Side-chain substitutions in a minibinder against a Colwelliaceae STAS/SEC14 domain-containing protein

Target sequence: MKFQMSFGVINLLSDHLAEVIIDEGVVMSLEMCEEYDEFLLNMFDRPFGLLINKLNNYSYTFEAKLHIASLEFLKVMAVVHYNSEAQAQTQSVLDQRRQDNWHLKQFCGLQLGREQALQWLETEMSNIHDQNQSANSLDYG

Starting binder sequence: GLSPGEEAEIREGYLAYIRILLQSPYMGKELRREVSDLYEAVEKAEPTLEQIQRFVTFADRQIKKRKIEIRRRRRRRQ

Backbone model:
């Protein structure tokens, strides 16, 4: 299910996965990141993953790099790149956020990276679900 | 490694962001004092970039948690 945002589109792939596509030339601002966060917090109240599909070239303000992806239930991210500029923008965010120890993997979109990213996300989300299920089974019964 | 000029630009960016955080209505009194103290320390170039990033990210998460708690309490009162 596809939702229009001020910065692009968020596509709900399942009850635990969303795809994010930001429009060409956007400079993600703090206000756009708040819109982004509010949407995801309304849609997910349990562990979820993101497919960050960089079909377009976009960037972030300094404060947006600090604000993005700081959500309690966001557990895993896959980033799909289609060019070196998009990869460099991802690296810029990762360098500034390395203390967060994100569970994030990068994929090359020109080499079936979107399909690989979806498979990886489902596997990682399944592992998180199994860990939660095991913990719940041990907790009072 | 960062050059001294790159580090100075990043510190100025943190100062700008901390000023934005201090305007949040969802920041509690104790956190506001701690973030204000961080602002002054950053102006004096006292903390490392790692220390600044860690605390700023923590403050941002606390603001988000408080905002969500307030919204969920309003919905439960229906």
């Amino acid at each position: 299910m596809k939702f229009q945002m001020s910065f692009g589109v968020i596509n709900l792939l399942s009850d635990h996965l969303a795809e994010v596509i930001i429009d060409e030339g956007v400079v993600m601002s703090l206000e756009m990141c708040e819109e982004y966060d509010e949407f995801l917090l309304n849609m997910f109240d349990r562990p979820f993953g993101l497919l960050i599909n960089k079909l377009n070239n976009y960037s972030y303000t300094f404060e947006a790099k600090l604000h993005i992806a700081s959500l309690e239930f966001l557990k895993v991210m896959a980033v799909v790149h289609y060019n070196s500029e998009a990869q460099a923008q991802t690296q810029s965010v990762l360098d500034q956020r390395r203390q967060d120890n994100w569970h994030l993997k990068q994929f090359c979109g020109l080499q079936l990276g979107r399909e690989q990213a979806l498979q990886w996300l489902e596997t990682e989300m399944s592992n998180i679900h199994d860990q939660n299920q095991s913990a719940n089974s041990l907790d009072y019964g | 490694g960062l050059s001294p000029g790159e580090e100075a630009e990043i510190r100025e960016g943190y100062l700008a962001y901390i000023r934005i955080l201090l305007q949040s209505p969802y920041m509690g009194k104790e956190l506001r004092r701690e973030v204000s103290d961080l602002y002054e320390a950053v102006e004096k170039a006292e903390p490392t970039l790692e220390q600044i990033q860690r605390f700023v990210t923590f403050a941002d998460r606390q603001i988000k948690k408080r905002k969500i708690e307030i919204r969920r309490r309003r919905r439960r009162r229906q």

All structures and effects described here come from computation, and none was measured by experiment.

1. Judged against the starting design, which is the first incumbent, Lys64Glu is predicted to confer diminished binding to the target. The substitution reverses a charge on binder helix 3. Neither sequence yields a reliable model of the complex, so the loss cannot be traced to a particular contact. The incumbent stays.

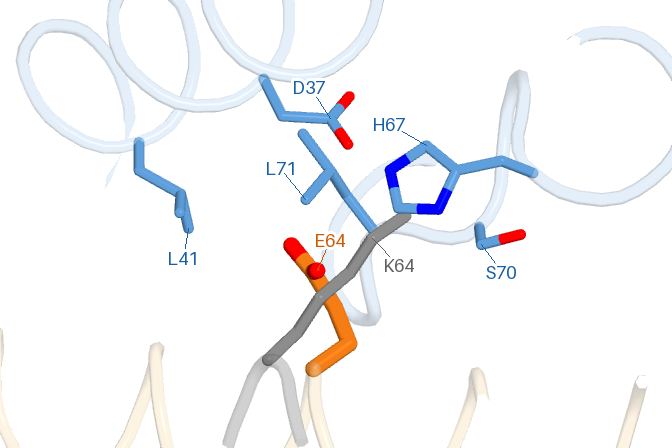
Lys64Glu is shown with target Asp37, Leu41, His67, Ser70 and Leu71, with the old side chain in gray, the new one in orange and target residues in blue. Here and below, any dashes link polar atoms that lie close in one sampled model; the text counts only contacts that most of the models share.

2. Ile20Val + Arg61Lys likely leaves complex formation about the same. Both substitutions are conservative. In the candidate, Val20 on helix 1 grazes target Leu30, while Lys61 on helix 3 rests against target Ser70 and forms a salt bridge with target Asp100. The incumbent has no dependable placement for comparison, and the pair is not adopted.

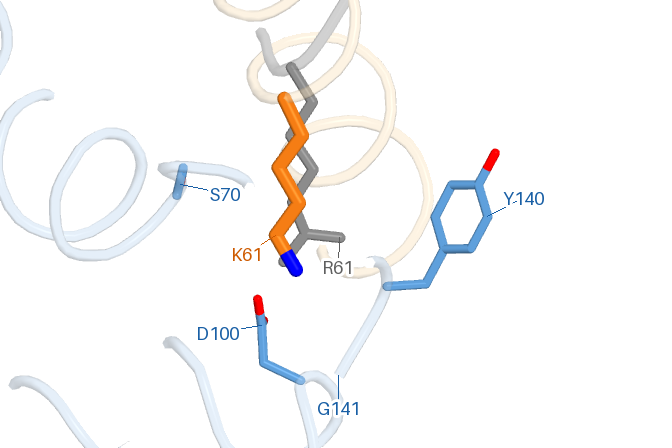
Arg61Lys is shown with target Ser70, Asp100, Tyr140 and Gly141.

3. Tyr17Phe + Glu50Lys + Arg61Glu in the binder is expected to lower affinity for the target. The candidate removes a hydroxyl from helix 1 and reverses two charges on helix 3. An acid at 61 might be repelled by target Asp100, which Lys61 approached in the previous candidate, but the binding mode is unresolved and no substitution can be singled out. None is kept.

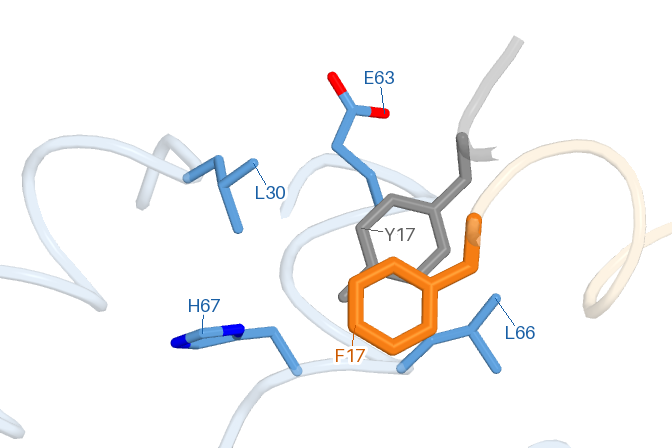
Tyr17Phe is shown with target Leu30, Glu63, Leu66 and His67.

4. In the Tyr14Leu + Thr57Arg variant, the binder's predicted hold on the target is weaker. Helix 1 loses an aromatic ring, and helix 3 gains a long, charged side chain in place of a small one. The model again fails to settle on an interface, leaving the result unexplained. The starting design remains the incumbent.

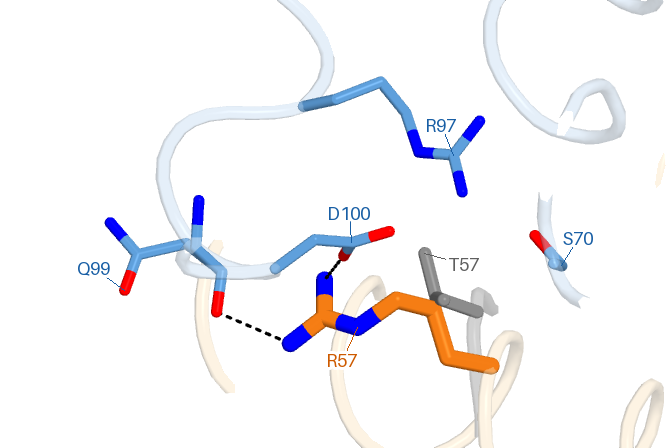
Thr57Arg is shown with target Ser70, Arg97, Gln99 and Asp100.

5. Binding was modelled for Ile10Gln + Thr57Ser, which helps it greatly. A well-defined complex now appears. Gln10 on helix 1 lies against target Phe62 and hydrogen-bonds to target Gln96, combining packing with a polar interaction that isoleucine cannot offer. Ser57 on helix 3 hydrogen-bonds to target Asp100, perhaps fitting more easily without threonine's methyl group. The credit cannot be divided between them, and both pass into the new incumbent.

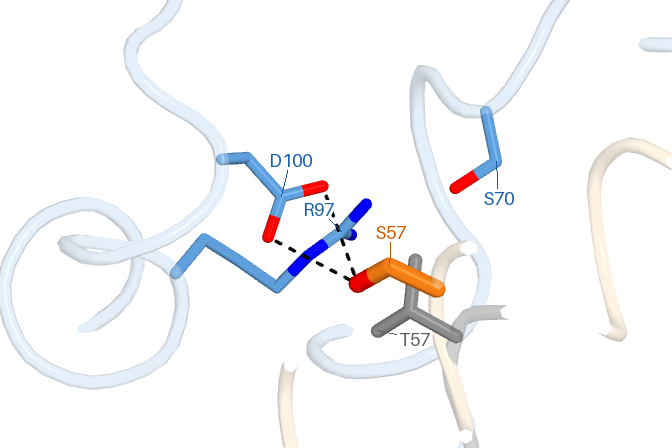
Thr57Ser is shown with target Ser70, Arg97 and Asp100.

6. Judged against the incumbent, Gln10Phe + Tyr14Ile is predicted to confer greatly diminished binding. Gln10 and Tyr14 each hydrogen-bonded to target Gln96, and Tyr14 also leaned on target Leu66. Their nonpolar replacements contact only target Phe62. The loss of polar pairing, the removal of the ring at 14 or the added bulk at 10 could each contribute. The candidate is set aside.

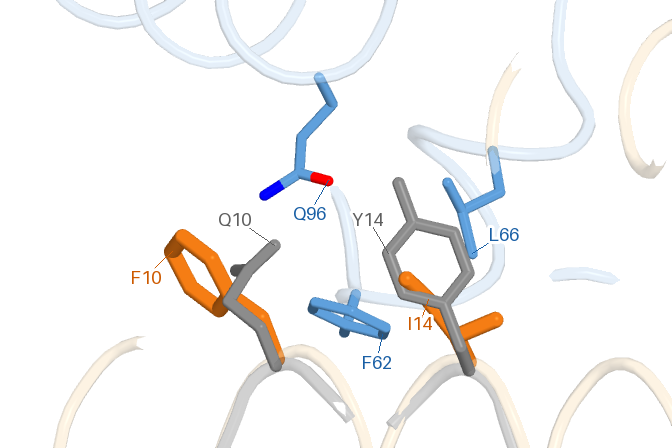
Gln10Phe and Tyr14Ile are shown with target Phe62, Leu66 and Gln96.

7. Lys64Arg likely disfavors complex formation, and strongly. Lys64 forms a salt bridge with target Asp37 and hydrogen-bonds to the backbone of target His67 and Ser70. Arginine keeps the salt bridge, bonds to His67 and reaches target Leu71, but gives up the backbone bonds and close packing against Asp37. A new hydrogen bond from binder Asp60 to target Ser70 does not compensate. The broad guanidinium group may suit this space less well than a compact amine, so lysine stays.

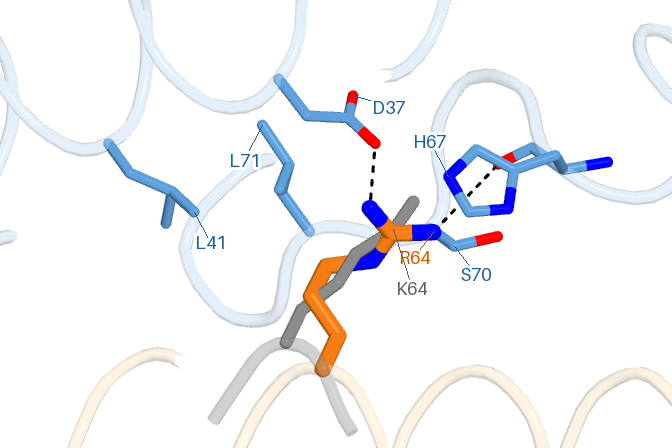
Lys64Arg is shown with target Asp37, Leu41, His67, Ser70 and Leu71.

8. Asp60Asn in the binder is expected to raise affinity for the target. Asp60, on helix 3, only brushes target Leu66, His67 and Ser70. Asn60 hydrogen-bonds to the backbone of Leu66 and His67 and also to Ser70. The likely reason is that an amide can donate hydrogen bonds to backbone carbonyls, whereas a carboxylate cannot. Binder Lys67 and Arg72 also settle against target Leu41 and Phe73, respectively, while binder Tyr17 leaves target Leu30 and Lys64 loosens its packing against target Asp37. This candidate becomes the incumbent.

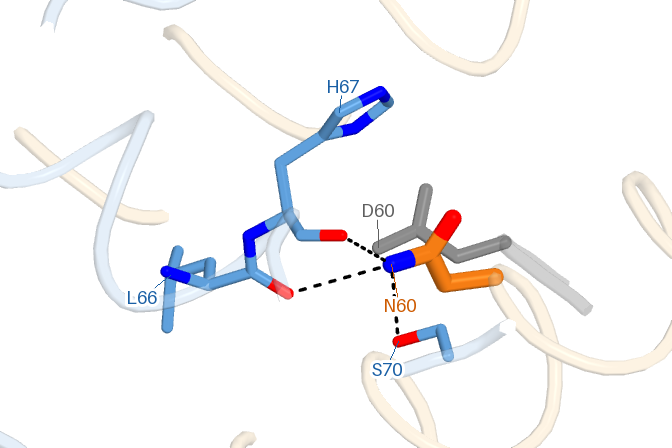
Asp60Asn is shown with target Leu66, His67 and Ser70.

9. In the Gly13Tyr + Tyr17Asp variant, the binder's predicted hold on the target is much weaker. On helix 1, Gly13 lay just within reach of target Phe62, while Tyr17 covered target Glu63, Leu66 and His67 and hydrogen-bonded to His67. The candidate docks differently, and neither new residue maintains contact. A ring at 13 may crowd Phe62, and an acid at 17 would sacrifice packing while facing the like charge of Glu63. Neither is retained.

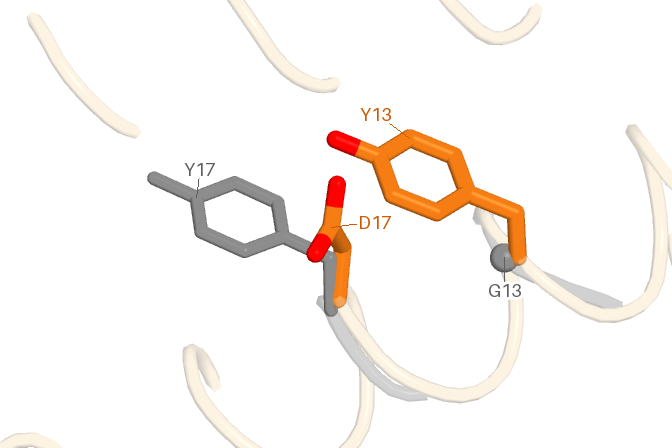
Gly13Tyr and Tyr17Asp are shown with the old binder laid onto the new pose and no target residue near enough to draw.

10. Binding was modelled for Ile70Val, which neither helps nor hurts appreciably. Position 70 lies on helix 3, but neither side chain engages the target consistently. Removing a carbon here presumably costs the interface little. The incumbent keeps isoleucine.

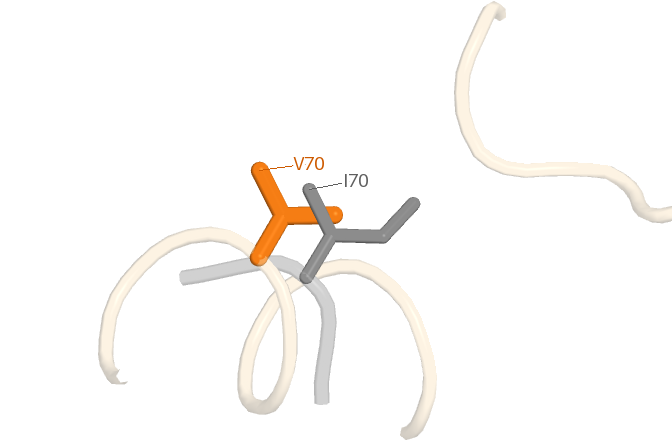
Ile70Val is shown with no target residue near enough to draw.

11. Judged against the incumbent, Ile68Val is predicted to confer essentially no change in binding. Ile68, on helix 3, nestles against target Leu41 and Phe73, which the shorter valine only skims. Close packing on this hydrophobic patch apparently contributes little beyond what valine supplies. Ile68 is retained.

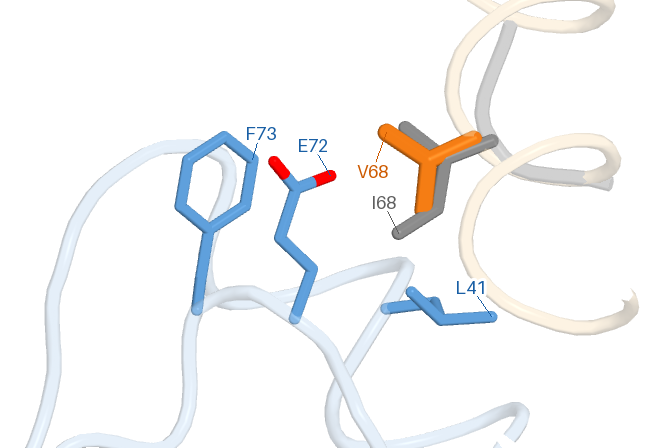
Ile68Val is shown with target Leu41, Glu72 and Phe73.

12. Gln10Asn likely disfavors complex formation. Asparagine preserves the amide and the contact with target Phe62, but the hydrogen bond to target Gln96 disappears. With one methylene fewer, it probably spans this part of the surface less well. Because the functional group is unchanged, the comparison points to length, and Gln10 stays.

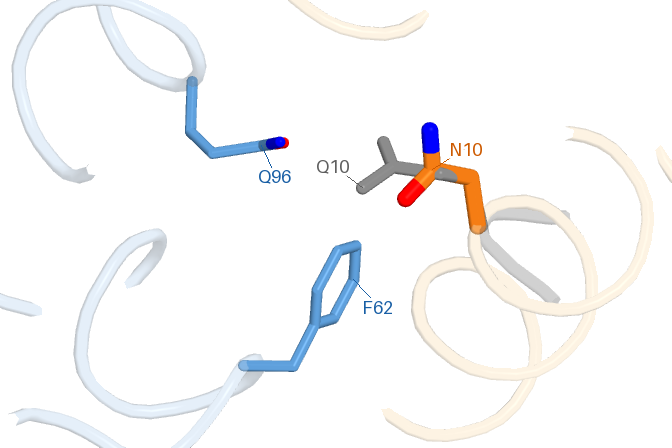
Gln10Asn is shown with target Phe62 and Gln96.

13. Lys64Arg, now in the binder carrying Asn60, is expected to lower affinity sharply. Arginine preserves the salt bridge with target Asp37 and the bond to the backbone of target His67, adding a further bond to His67 but losing contact with target Leu71. Elsewhere, hydrogen bonds break between binder Tyr14 and target Gln96 and between binder Asn60 and target Ser70. The larger side chain seems to disturb how its neighbors sit, despite keeping the same charge. The incumbent stands.

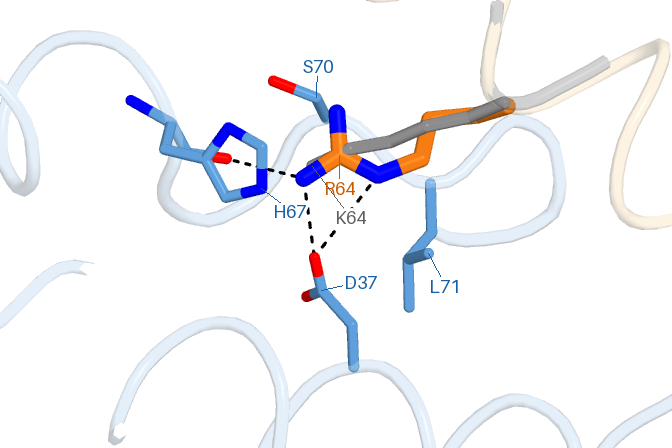
Lys64Arg is shown with target Asp37, His67, Ser70 and Leu71.

14. In the Glu50Gln variant, the binder's predicted hold on the target is about the same. Glu50, on helix 3, both touches and hydrogen-bonds to target Gln99, whereas glutamine keeps only the packing. Neither the bond nor the negative charge appears to matter much, as often happens with polar contacts that compete with water. Glu50 is kept.

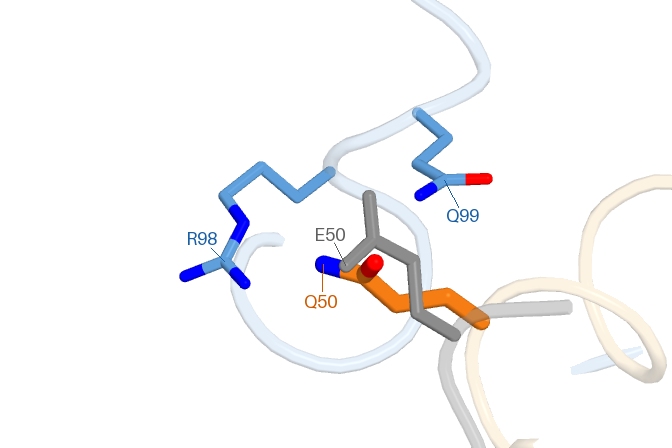
Glu50Gln is shown with target Arg98 and Gln99.

15. Binding was modelled for Asn60Gln + Lys65Ala, which hurts it badly. Gln60 still bonds to target Ser70 and the backbone of target Leu66, but merely rests against target His67. Ala65, also on helix 3, loses most of lysine's contact with target Glu72. Binder Arg61 loses its salt bridge with target Asp100, and binder Tyr14 and Lys64 slip off target Phe62 and Ser70, respectively. New contacts from binder Lys64 to target Asp37 and from binder Arg72 to the target Leu41 backbone do not make up for this. The longer amide may displace the helix, although the truncation at 65 could also be responsible. Neither substitution is carried forward.

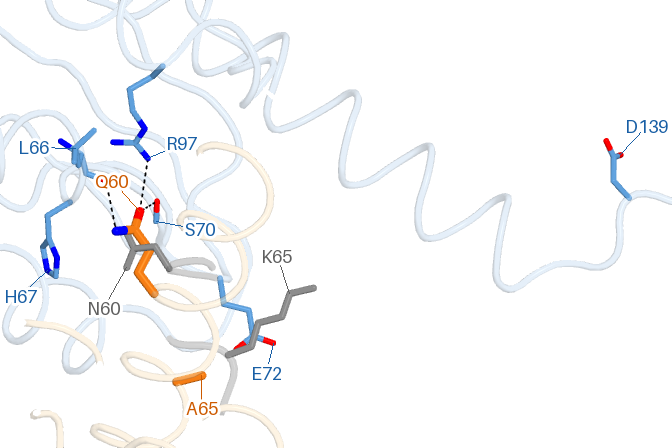
Asn60Gln and Lys65Ala are shown with target Leu66, His67, Ser70, Glu72, Arg97 and Asp139.

16. Judged against the incumbent, Tyr14Trp + Tyr17Glu + Ile68Leu is predicted to confer diminished binding. The tyrosines together covered target Phe62, Glu63, Leu66 and His67, and Ile68 met target Leu41 and Phe73. The binder now adopts another orientation, in which none of the replacements stays in touch with the target. As in candidate 9, an acid at 17 accompanies a changed binding mode, but here too it is not tested alone. The incumbent is unchanged.

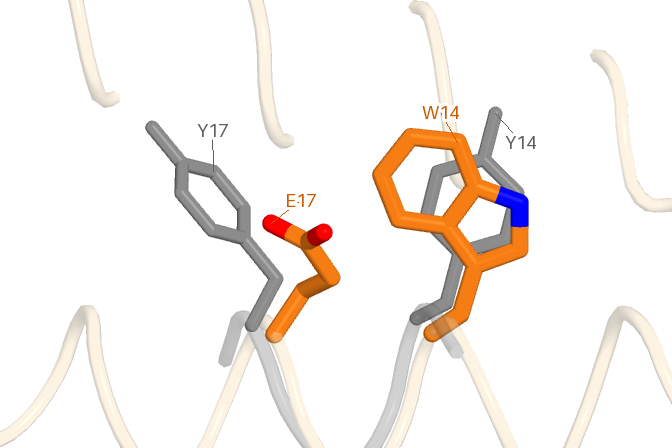
Tyr14Trp and Tyr17Glu are shown with the old binder laid onto the new pose and no target residue near enough to draw.

17. Glu50Asp + Ser57Tyr + Lys64Arg likely disfavors complex formation by a wide margin. Asp50 keeps the hydrogen bond to target Gln99 but loses the packing, and Tyr57 presses against target Asp100 where serine had bonded to it. Arg64 still pairs with target Asp37 but loses target Leu71 and the His67 backbone. Binder Tyr17 packing against target His67, the Asn60 bond to target Ser70 and the Arg61 salt bridge with target Asp100 also disappear. Lys64Arg alone already carries a large predicted penalty, so the other substitutions cannot be judged. All are dropped.

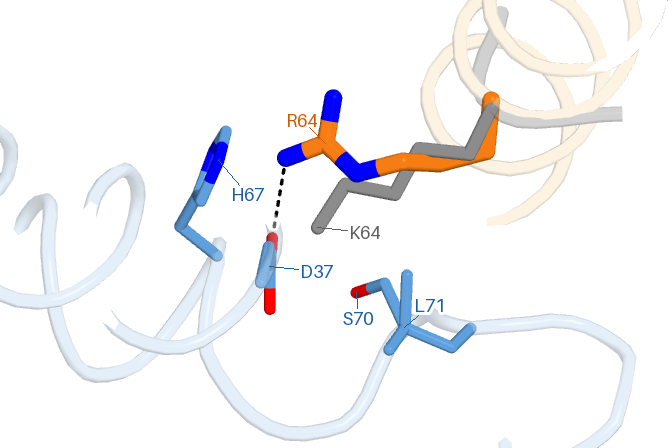
Lys64Arg is shown with target Asp37, His67, Ser70 and Leu71.

18. Tyr14Phe + Phe55Gln + Lys64Asp in the binder is expected to raise affinity for the target. Phe14 keeps the ring against target Phe62 and Leu66 but cannot bond to target Gln96. Position 55, on helix 3, has no lasting target contact with either side chain. Asp64 abandons the salt bridge with target Asp37 and the contacts with target His67 and Ser70. It stays against target Leu71 and hydrogen-bonds to the backbone of target Glu72, so a short acid may suit this loop by accepting a bond from a backbone NH.

Around these substitutions, binder Gln53 takes up a bond to target Gln96 as Gln10 loses its own, and binder Tyr17 returns to target Leu30. Binder Asn60 trades its bond to target Ser70 for packing. The gain belongs to the combination, which becomes the incumbent.

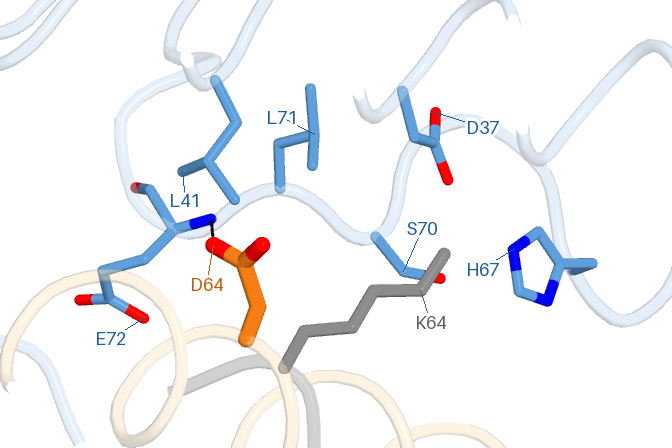
Lys64Asp is shown with target Asp37, Leu41, His67, Ser70, Leu71 and Glu72.

19. In the Phe14Tyr variant, the binder's predicted hold on the target is essentially unchanged. The ring still lies against target Phe62 and Leu66. Binder Tyr14 and Gln10 regain their bonds to target Gln96, while binder Gln53 loses its own and binder Arg72 leaves target Phe73. The hydroxyl thus appears dispensable, and Gln96 seems to accept alternative partners. This reversal also suggests that the preceding gain arose from Lys64Asp, Phe55Gln or both, with Asp64 the more plausible source because it touches the target. Phe14 is retained.

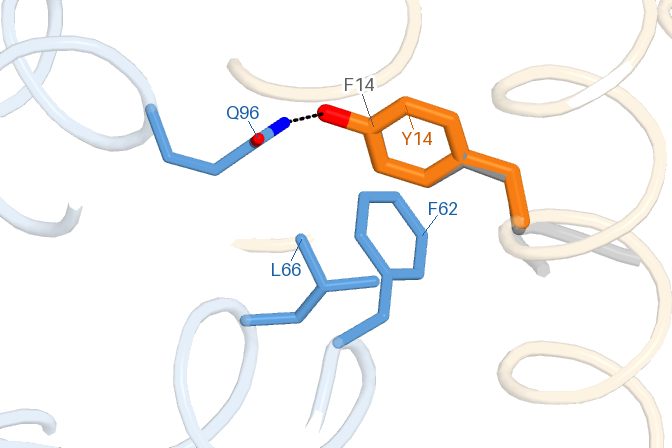
Phe14Tyr is shown with target Phe62, Leu66 and Gln96.

The best design overall is candidate 18, which differs from the start by Ile10Gln + Tyr14Phe + Phe55Gln + Thr57Ser + Asp60Asn + Lys64Asp. It is predicted to bind far better than the starting design, through a confidently modelled interface.

Final binder sequence: GLSPGEEAEQREGFLAYIRILLQSPYMGKELRREVSDLYEAVEKAEPTLEQIQRQVSFANRQIDKRKIEIRRRRRRRQ

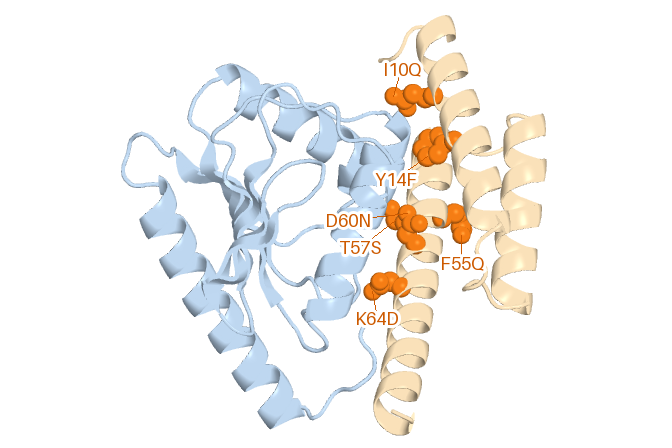
The whole final complex is shown with the target in pale blue, the binder in pale orange and the side chains that differ from the start as orange spheres.

On binder helix 1, the predictions favor aromatic residues over the target surface formed by Leu30, Phe62, Leu66 and His67. Position 14 takes phenylalanine or tyrosine, and Tyr17 supplies both packing and a hydrogen bond to His67. Position 10 does better with glutamine than with the shorter asparagine beside target Phe62.

On helix 3, the predictions favor short polar side chains: Ser57 toward target Asp100, Asn60 toward the backbone at target Leu66, and, in the final combination, Asp64 toward the backbone at target Glu72. Asn60 is the only one of these gains demonstrated alone. Farther along, isoleucine or valine serves at 68 beside target Phe73. Binder Arg71 and Arg75 form salt bridges with target Glu38 and Asp45, respectively, although neither was varied. Positions 50 and 70 tolerate conservative changes.

The clearest thing to avoid is arginine at 64, which is predicted to weaken binding greatly even with its salt bridge intact. Glutamate there also fares poorly in the starting design, so negative charge alone is no guarantee. With less certainty, because they were tested only in combinations, the predictions also disfavor acids at 17, aliphatic residues or tryptophan at 14, bulky side chains at 10, 13 and 57, and a longer amide at 60.